Interviewer: The target is a bacterial STAS domain-containing protein: MSNFTINTEKSADIFIVRSNGYLDENGGAAVFSAVNKELPAGCNKVILNLKESPVINSQGIAQIIELSEIIVDEKGGELAFVGLSDLTYGVFKMVGLLQMGNPFESETEAIEAMRQ

The starting nanobody, numbered sequentially along its chain, is: QLQLVESGGGLVQAGGSLRLSCTASGSVISMGWFRQGPGKEREFVAYIFLDDGTTYYADSVKGRFTISRDNAKNTLYLQMNSLKSEDTAVYYCAAVGEEDGTAVRVWGKGTRVTVSS

Folding the sequences together gives this model.
Amino acid sequence: MSNFTINTEKSADIFIVRSNGYLDENGGAAVFSAVNKELPAGCNKVILNLKESPVINSQGIAQIIELSEIIVDEKGGELAFVGLSDLTYGVFKMVGLLQMGNPFESETEAIEAMRQ
Amino acid sequence: QLQLVESGGGLVQAGGSLRLSCTASGSVISMGWFRQGPGKEREFVAYIFLDDGTTYYADSVKGRFTISRDNAKNTLYLQMNSLKSEDTAVYYCAAVGEEDGTAVRVWGKGTRVTVSS
């Protein structure tokens, strides 16, 4: 059905997750799992680069909400979203995700904002 | 090739109602409406996911606009009530469909809505 892939990277104290594919229940769960399993100890700055995931459904949204609550509310961390499509941006705004994580056009912009 | 054709735009007085239609030429997974007002960027209006029927609305239109679908006609509707001058825009239908096993985003050409005072 869908080919969903994830690439992760540490950049100093920032953990970057890049997804490719449809953010349905399975895609959202894969992003969730990548952060929970691979987030370095002591790292609480996360970038979700969703540029290659322009389509999301309700189950994918639920997974991103849960992950965002863990990063921001439970761990007291920082969250940024990169490359949101018109669809994803609109929905994230409506469900309150853009109050939990700031949207950026590029990883460079997000990193700059989070370095401080 | 998935195509979307909007209709139903026009001139309407403030406080009035208008219903937009969008017919898809093939299979769709989700559909919605965006709009672009004069001198403004395109903004989200309403969206429906066909797998579970979940809908989302922009705050500016909640309670006034209703998105719905006729699956038999492969047609999306936007019922717009209590229209305001701020609702003046070109309204675009958008959909995610499937083409050769791949999800494809498609936009319609738009239908103009003008709300006069």

Designer: All structures and effects on binding here are computed, from a model's assessment of the interface, rather than measured.

Interviewer: What does D52H do in the binder's CDR2 loop?

Designer: It is predicted to be harmful. D52 hydrogen-bonds to target Q59, whereas the histidine variant has no reliable placement. A small, acidic hydrogen-bond acceptor may suit this polar spot better than a ring. The starting design remains the parent, the best so far.

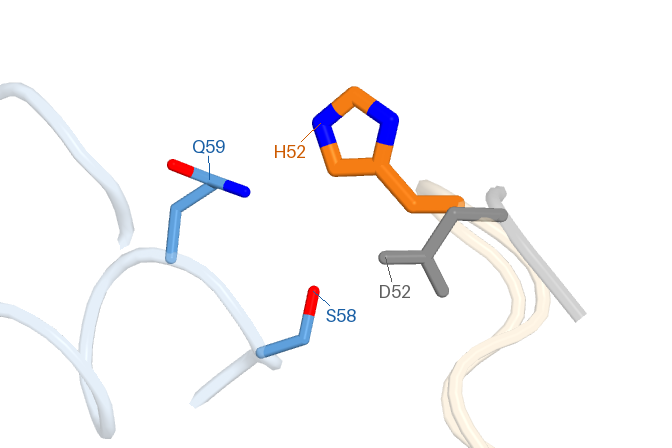
D52H beside target S58 and Q59, with the old side chain gray, the new one orange and target residues blue. Each close-up shows one of several predicted models, with close polar atoms joined by dashes; the text counts only contacts that most of the models share.

Interviewer: What about F49W/T54Y/V96L, spanning CDR2 and CDR3?

Designer: That is predicted to be very harmful. In the parent, F49 rests against target N57 and I61, T54 grazes target S58, and V96 meets target V55. All three grow, and the modelled complex becomes uncertain. Crowding is plausible, but no single mutation can be blamed.

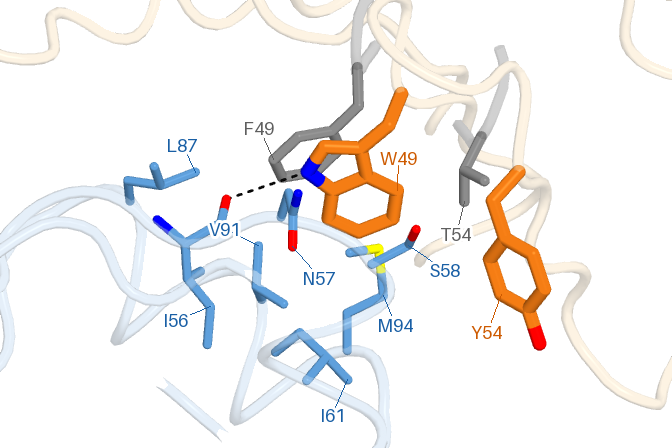
F49W and T54Y with target residues including N57, S58 and I61.

Interviewer: And F49L alone?

Designer: It too is predicted to be very harmful, and leaves no trustworthy binding pose. Leucine remains hydrophobic, but probably cannot replace the broad, flat ring lying against target N57 and I61.

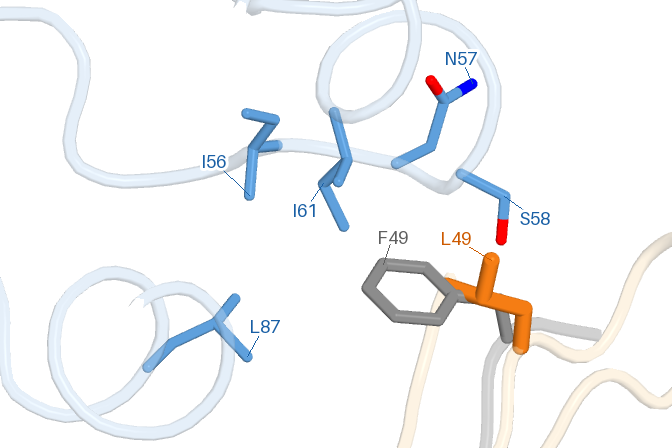
F49L overlaid on the parent's pose, near target N57, I61 and L87.

Interviewer: How does I29L fare in CDR1?

Designer: It is predicted to be very helpful, and gives the new parent. I29 only brushes target Y22, while leucine packs against it. Moving the branch farther from the backbone seems to fit that ring better. Elsewhere, binder F49 gains contact with target V91, and binder R105 forms a salt bridge to target D86.

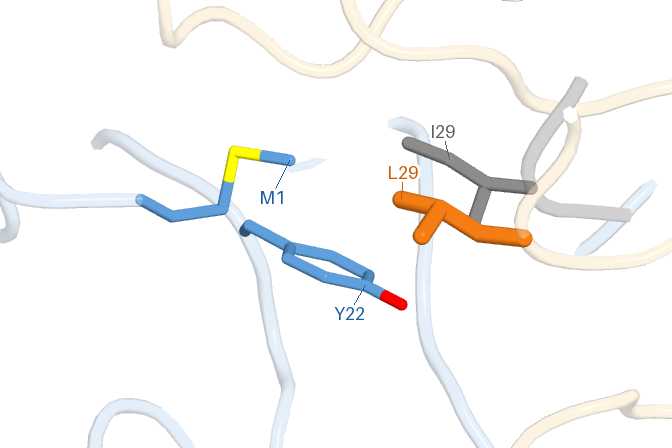
I29L beside target M1 and Y22.

Interviewer: What comes of D52E/Y56R/R105K on that parent?

Designer: The combination is predicted to be severely harmful. In the parent, D52 now hydrogen-bonds to target S58, Y56 covers target I61 and V95, and R105 bonds to target S85 and D86. The variant cannot be placed with confidence. Arginine's charge beside a hydrophobic patch is one suspect, though the other mutations could disturb hydrogen-bond geometry.

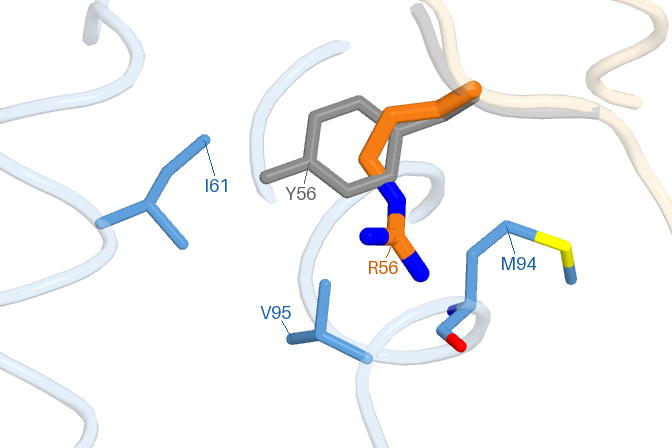
Y56R overlaid on the parent's pose, near target I61, M94 and V95.

Interviewer: Suppose the only mutation is R105N, in CDR3.

Designer: That is predicted to be very harmful. Asparagine gives up the hydrogen bond to target S85 and the salt bridge to D86, merely skimming S85 and L87. Binder F34 and A103 switch partners, and F49 loses target V91. The short polar side chain may fill this space poorly.

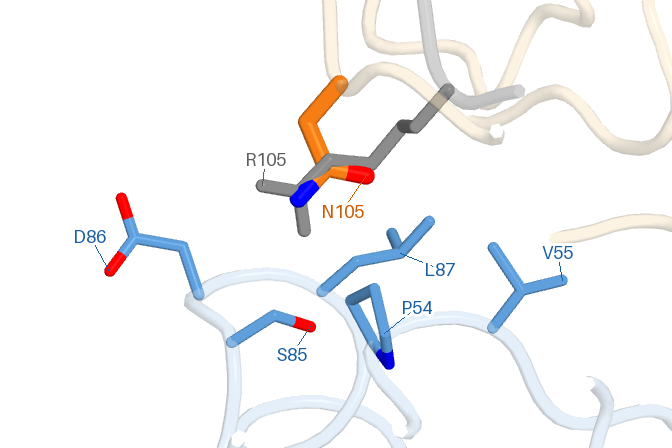
R105N with target S85, D86 and L87.

Interviewer: What happens with T55I, at the end of CDR2?

Designer: It is predicted to be helpful and is carried forward. Neither side chain touches the target consistently. Binder D51 gains packing against target N57, while binder Y56 loses target I61 and R105 loses its salt bridge. These contacts don't explain the improvement.

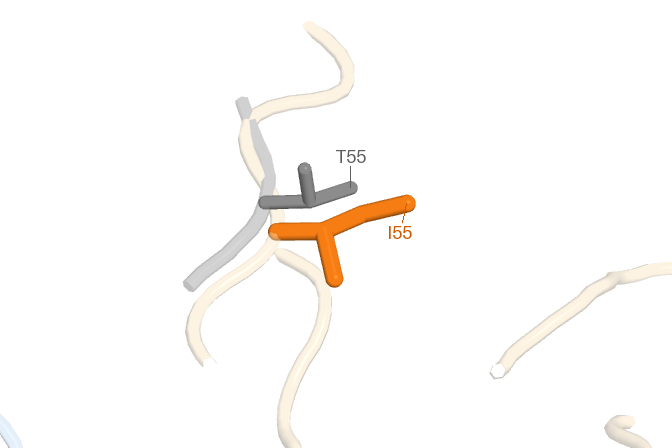
T55I, with no target residue close enough to be drawn.

Interviewer: And D51E, in the same loop?

Designer: The prediction is harmless, with essentially no change, so the parent keeps D51. The longer glutamate retains packing on target N57 and adds hydrogen bonds to N57 and the S58 backbone, but binder F49 loses target I56. Extra hydrogen bonds may gain little when they replace bonds to water.

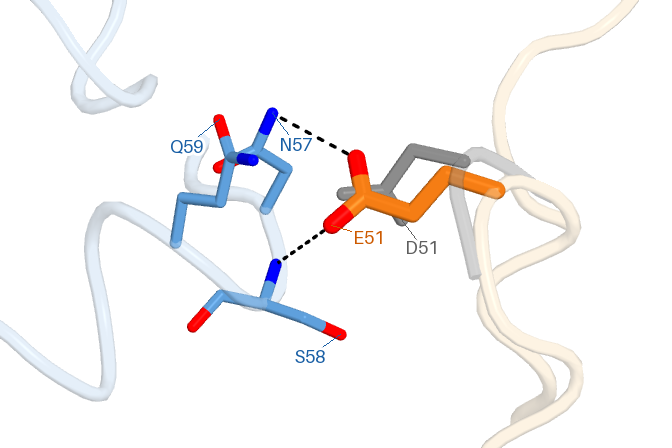
D51E beside target N57, S58 and Q59.

Interviewer: How does the round with Y47M/T54Q/A103M go?

Designer: It is predicted to be highly harmful. The parent's framework Y47 lies against target L87, T54 just reaches target S58, and A103 in CDR3 meets target Y22. With three flexible replacements, no dependable pose emerges. Lost aromatic packing or added bulk could be responsible.

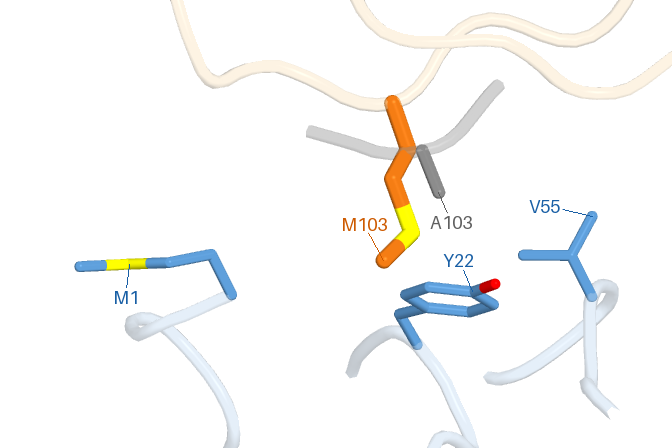
A103M overlaid on the parent's pose, near target M1, Y22 and V55.

Interviewer: What does F49W do by itself?

Designer: It is predicted to be very harmful. Tryptophan keeps phenylalanine's contacts with target N57, I61 and V91, adds S58, and hydrogen-bonds to the I56 backbone. However, binder F34, D51 and R105 lose their packing on target D86, N57 and V55, respectively. The larger ring apparently fits at the expense of the surrounding interface.

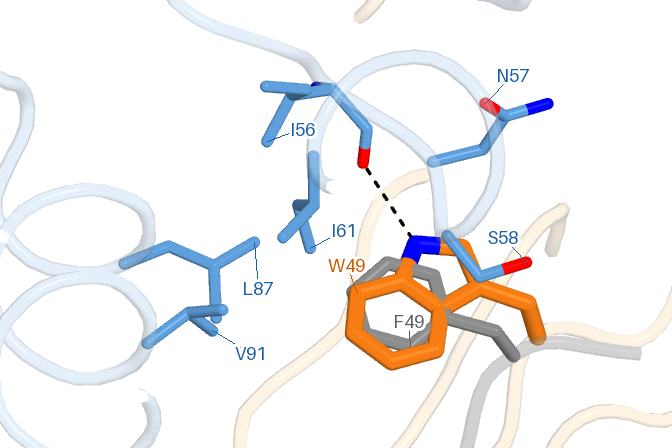
F49W among target I56, N57, S58, I61 and V91.

Interviewer: What about D51E/T102E/R105L?

Designer: Together they are predicted to be helpful, and all three enter the parent. In CDR3, E102 packs against target S2, where threonine had no steady contact, and position 105 trades target V55 for L87, a reasonable hydrophobic partner for leucine. E51 only grazes target N57, and binder F49 loses target I56. Since D51E alone was neutral, the CDR3 pair may supply the gain, but their shares are unknown.

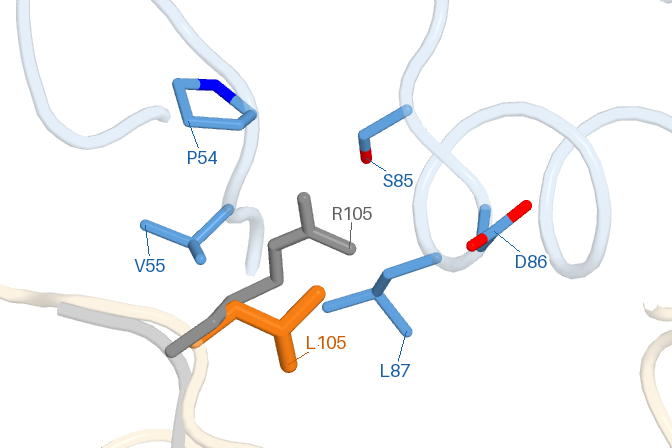
R105L with target V55, D86 and L87.

Interviewer: How is V96T received, at the base of CDR3?

Designer: It is predicted to be harmless, about level with the parent, and isn't retained. Threonine has nearly valine's shape and keeps the contact with target V55, which binder L105 now also touches. Shape may matter more here than strict hydrophobicity.

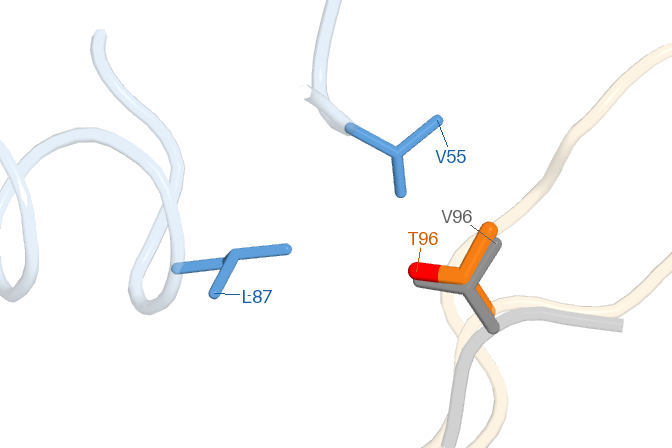
V96T beside target V55 and L87.

Interviewer: And D52Y/Y56R/L105Y?

Designer: This round is predicted to be very harmful. It replaces the binder's hydrogen-bond partner for target S58, its ring against target M94 and V95, and its leucine against target L87, leaving no convincing pose. Both sets containing Y56R fare badly, but both also alter positions 52 and 105, so the cause stays open.

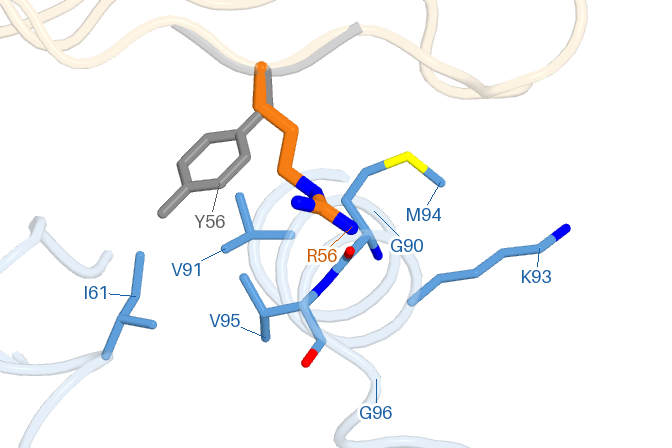
Y56R overlaid on the parent's pose, near target I61, M94 and V95.

Interviewer: What follows from F49Y/D52L/E98R?

Designer: They are predicted to be strongly harmful, and the binder sits differently. Y49 hydrogen-bonds to the backbone of target I56 instead of packing against N57, I61 and V91. L52 cannot make aspartate's bond to target S58, and R98 loses glutamate's contact with target M1. Any of these might drive the shift.

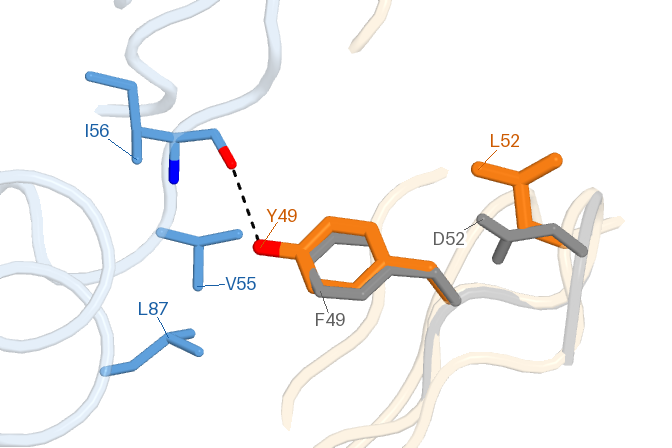
F49Y and D52L near target V55, I56 and L87, with the parent overlaid on the new pose.

Interviewer: What does A103P do to the design?

Designer: It is predicted to be harmless but no improvement, so alanine stays. Proline preserves the packing on target Y22, although binder F34 loses target L87. The loop seems able to accommodate a compact, more rigid residue.

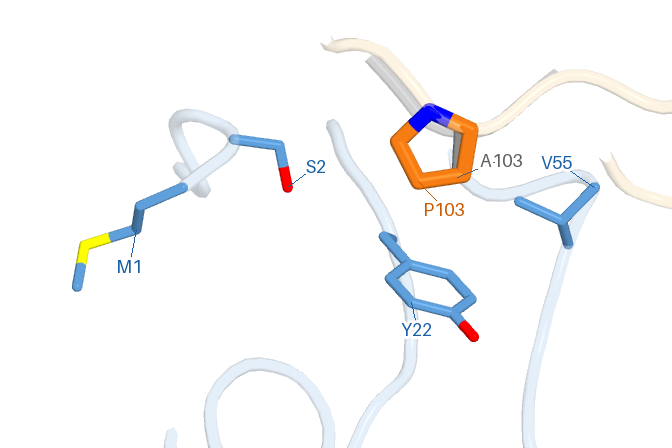
A103P with target M1, S2, Y22 and V55.

Interviewer: And in the combination V28T/T54I/A103P?

Designer: Again the prediction is harmless, with little change, and the parent stands. Binder position 28 has no persistent target contact either way, 54 still brushes target S58, and 103 still meets target Y22. The first two are peripheral, which may explain their tolerance.

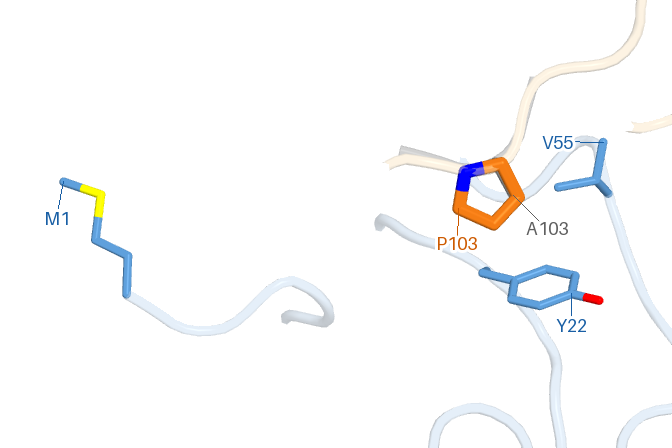
A103P beside target M1, Y22 and V55.

Interviewer: What about V96Y?

Designer: It is predicted to be very harmful. Where valine simply touches target V55, tyrosine packs against P54, V55 and L87 and hydrogen-bonds to S85, T88 and the P54 backbone. Yet binder F34, F44 and F49 lose target D86, G90 and V91, respectively. The bulky ring probably props the binder's aromatic face away from the target.

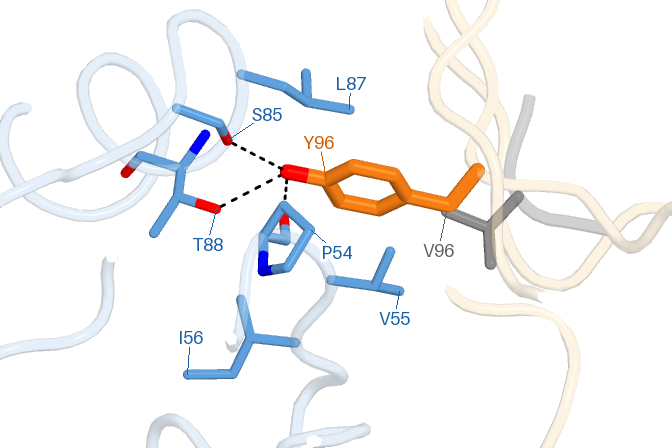
V96Y among target P54, V55, S85, L87 and T88.

Interviewer: Which design ranks best overall?

Designer: The one carrying I29L/D51E/T55I/T102E/R105L, predicted to bind far better than the start, with a confidently modelled interface: QLQLVESGGGLVQAGGSLRLSCTASGSVLSMGWFRQGPGKEREFVAYIFLEDGTIYYADSVKGRFTISRDNAKNTLYLQMNSLKSEDTAVYYCAAVGEEDGEAVLVWGKGTRVTVSS

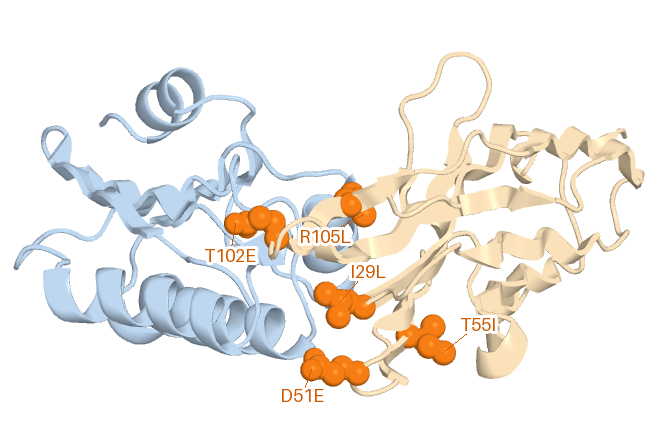
The final complex, with the target pale blue, the binder pale orange and side chains differing from the start as orange spheres.

Interviewer: So what does this target want from a binder?

Designer: The predictions favor an aromatic face against its helices. Binder F34, Y47 and W107 cover the target's D86 and L87 patch, F44 meets target G90, V91 and M94, and Y56 meets target M94 and V95. At binder position 49, against target N57, I61 and V91, they favor phenylalanine over both leucine and tryptophan.

Around that face, they favor leucine at 29 and a compact residue at 103 for target Y22, a small branched residue at 96 for target V55, and aspartate at 52 for target S58. Binder R42 supplies a salt bridge to target D86. Binder E102 and L105, facing target S2 and L87, are supported only as part of a set, while I55 helps for no evident reason.

The predictions argue against resizing binder F49, or placing histidine at 52, tyrosine at 96 or asparagine at 105, and more tentatively arginine at 56. They favor keeping the whole aromatic face seated over adding contacts through one bulky side chain.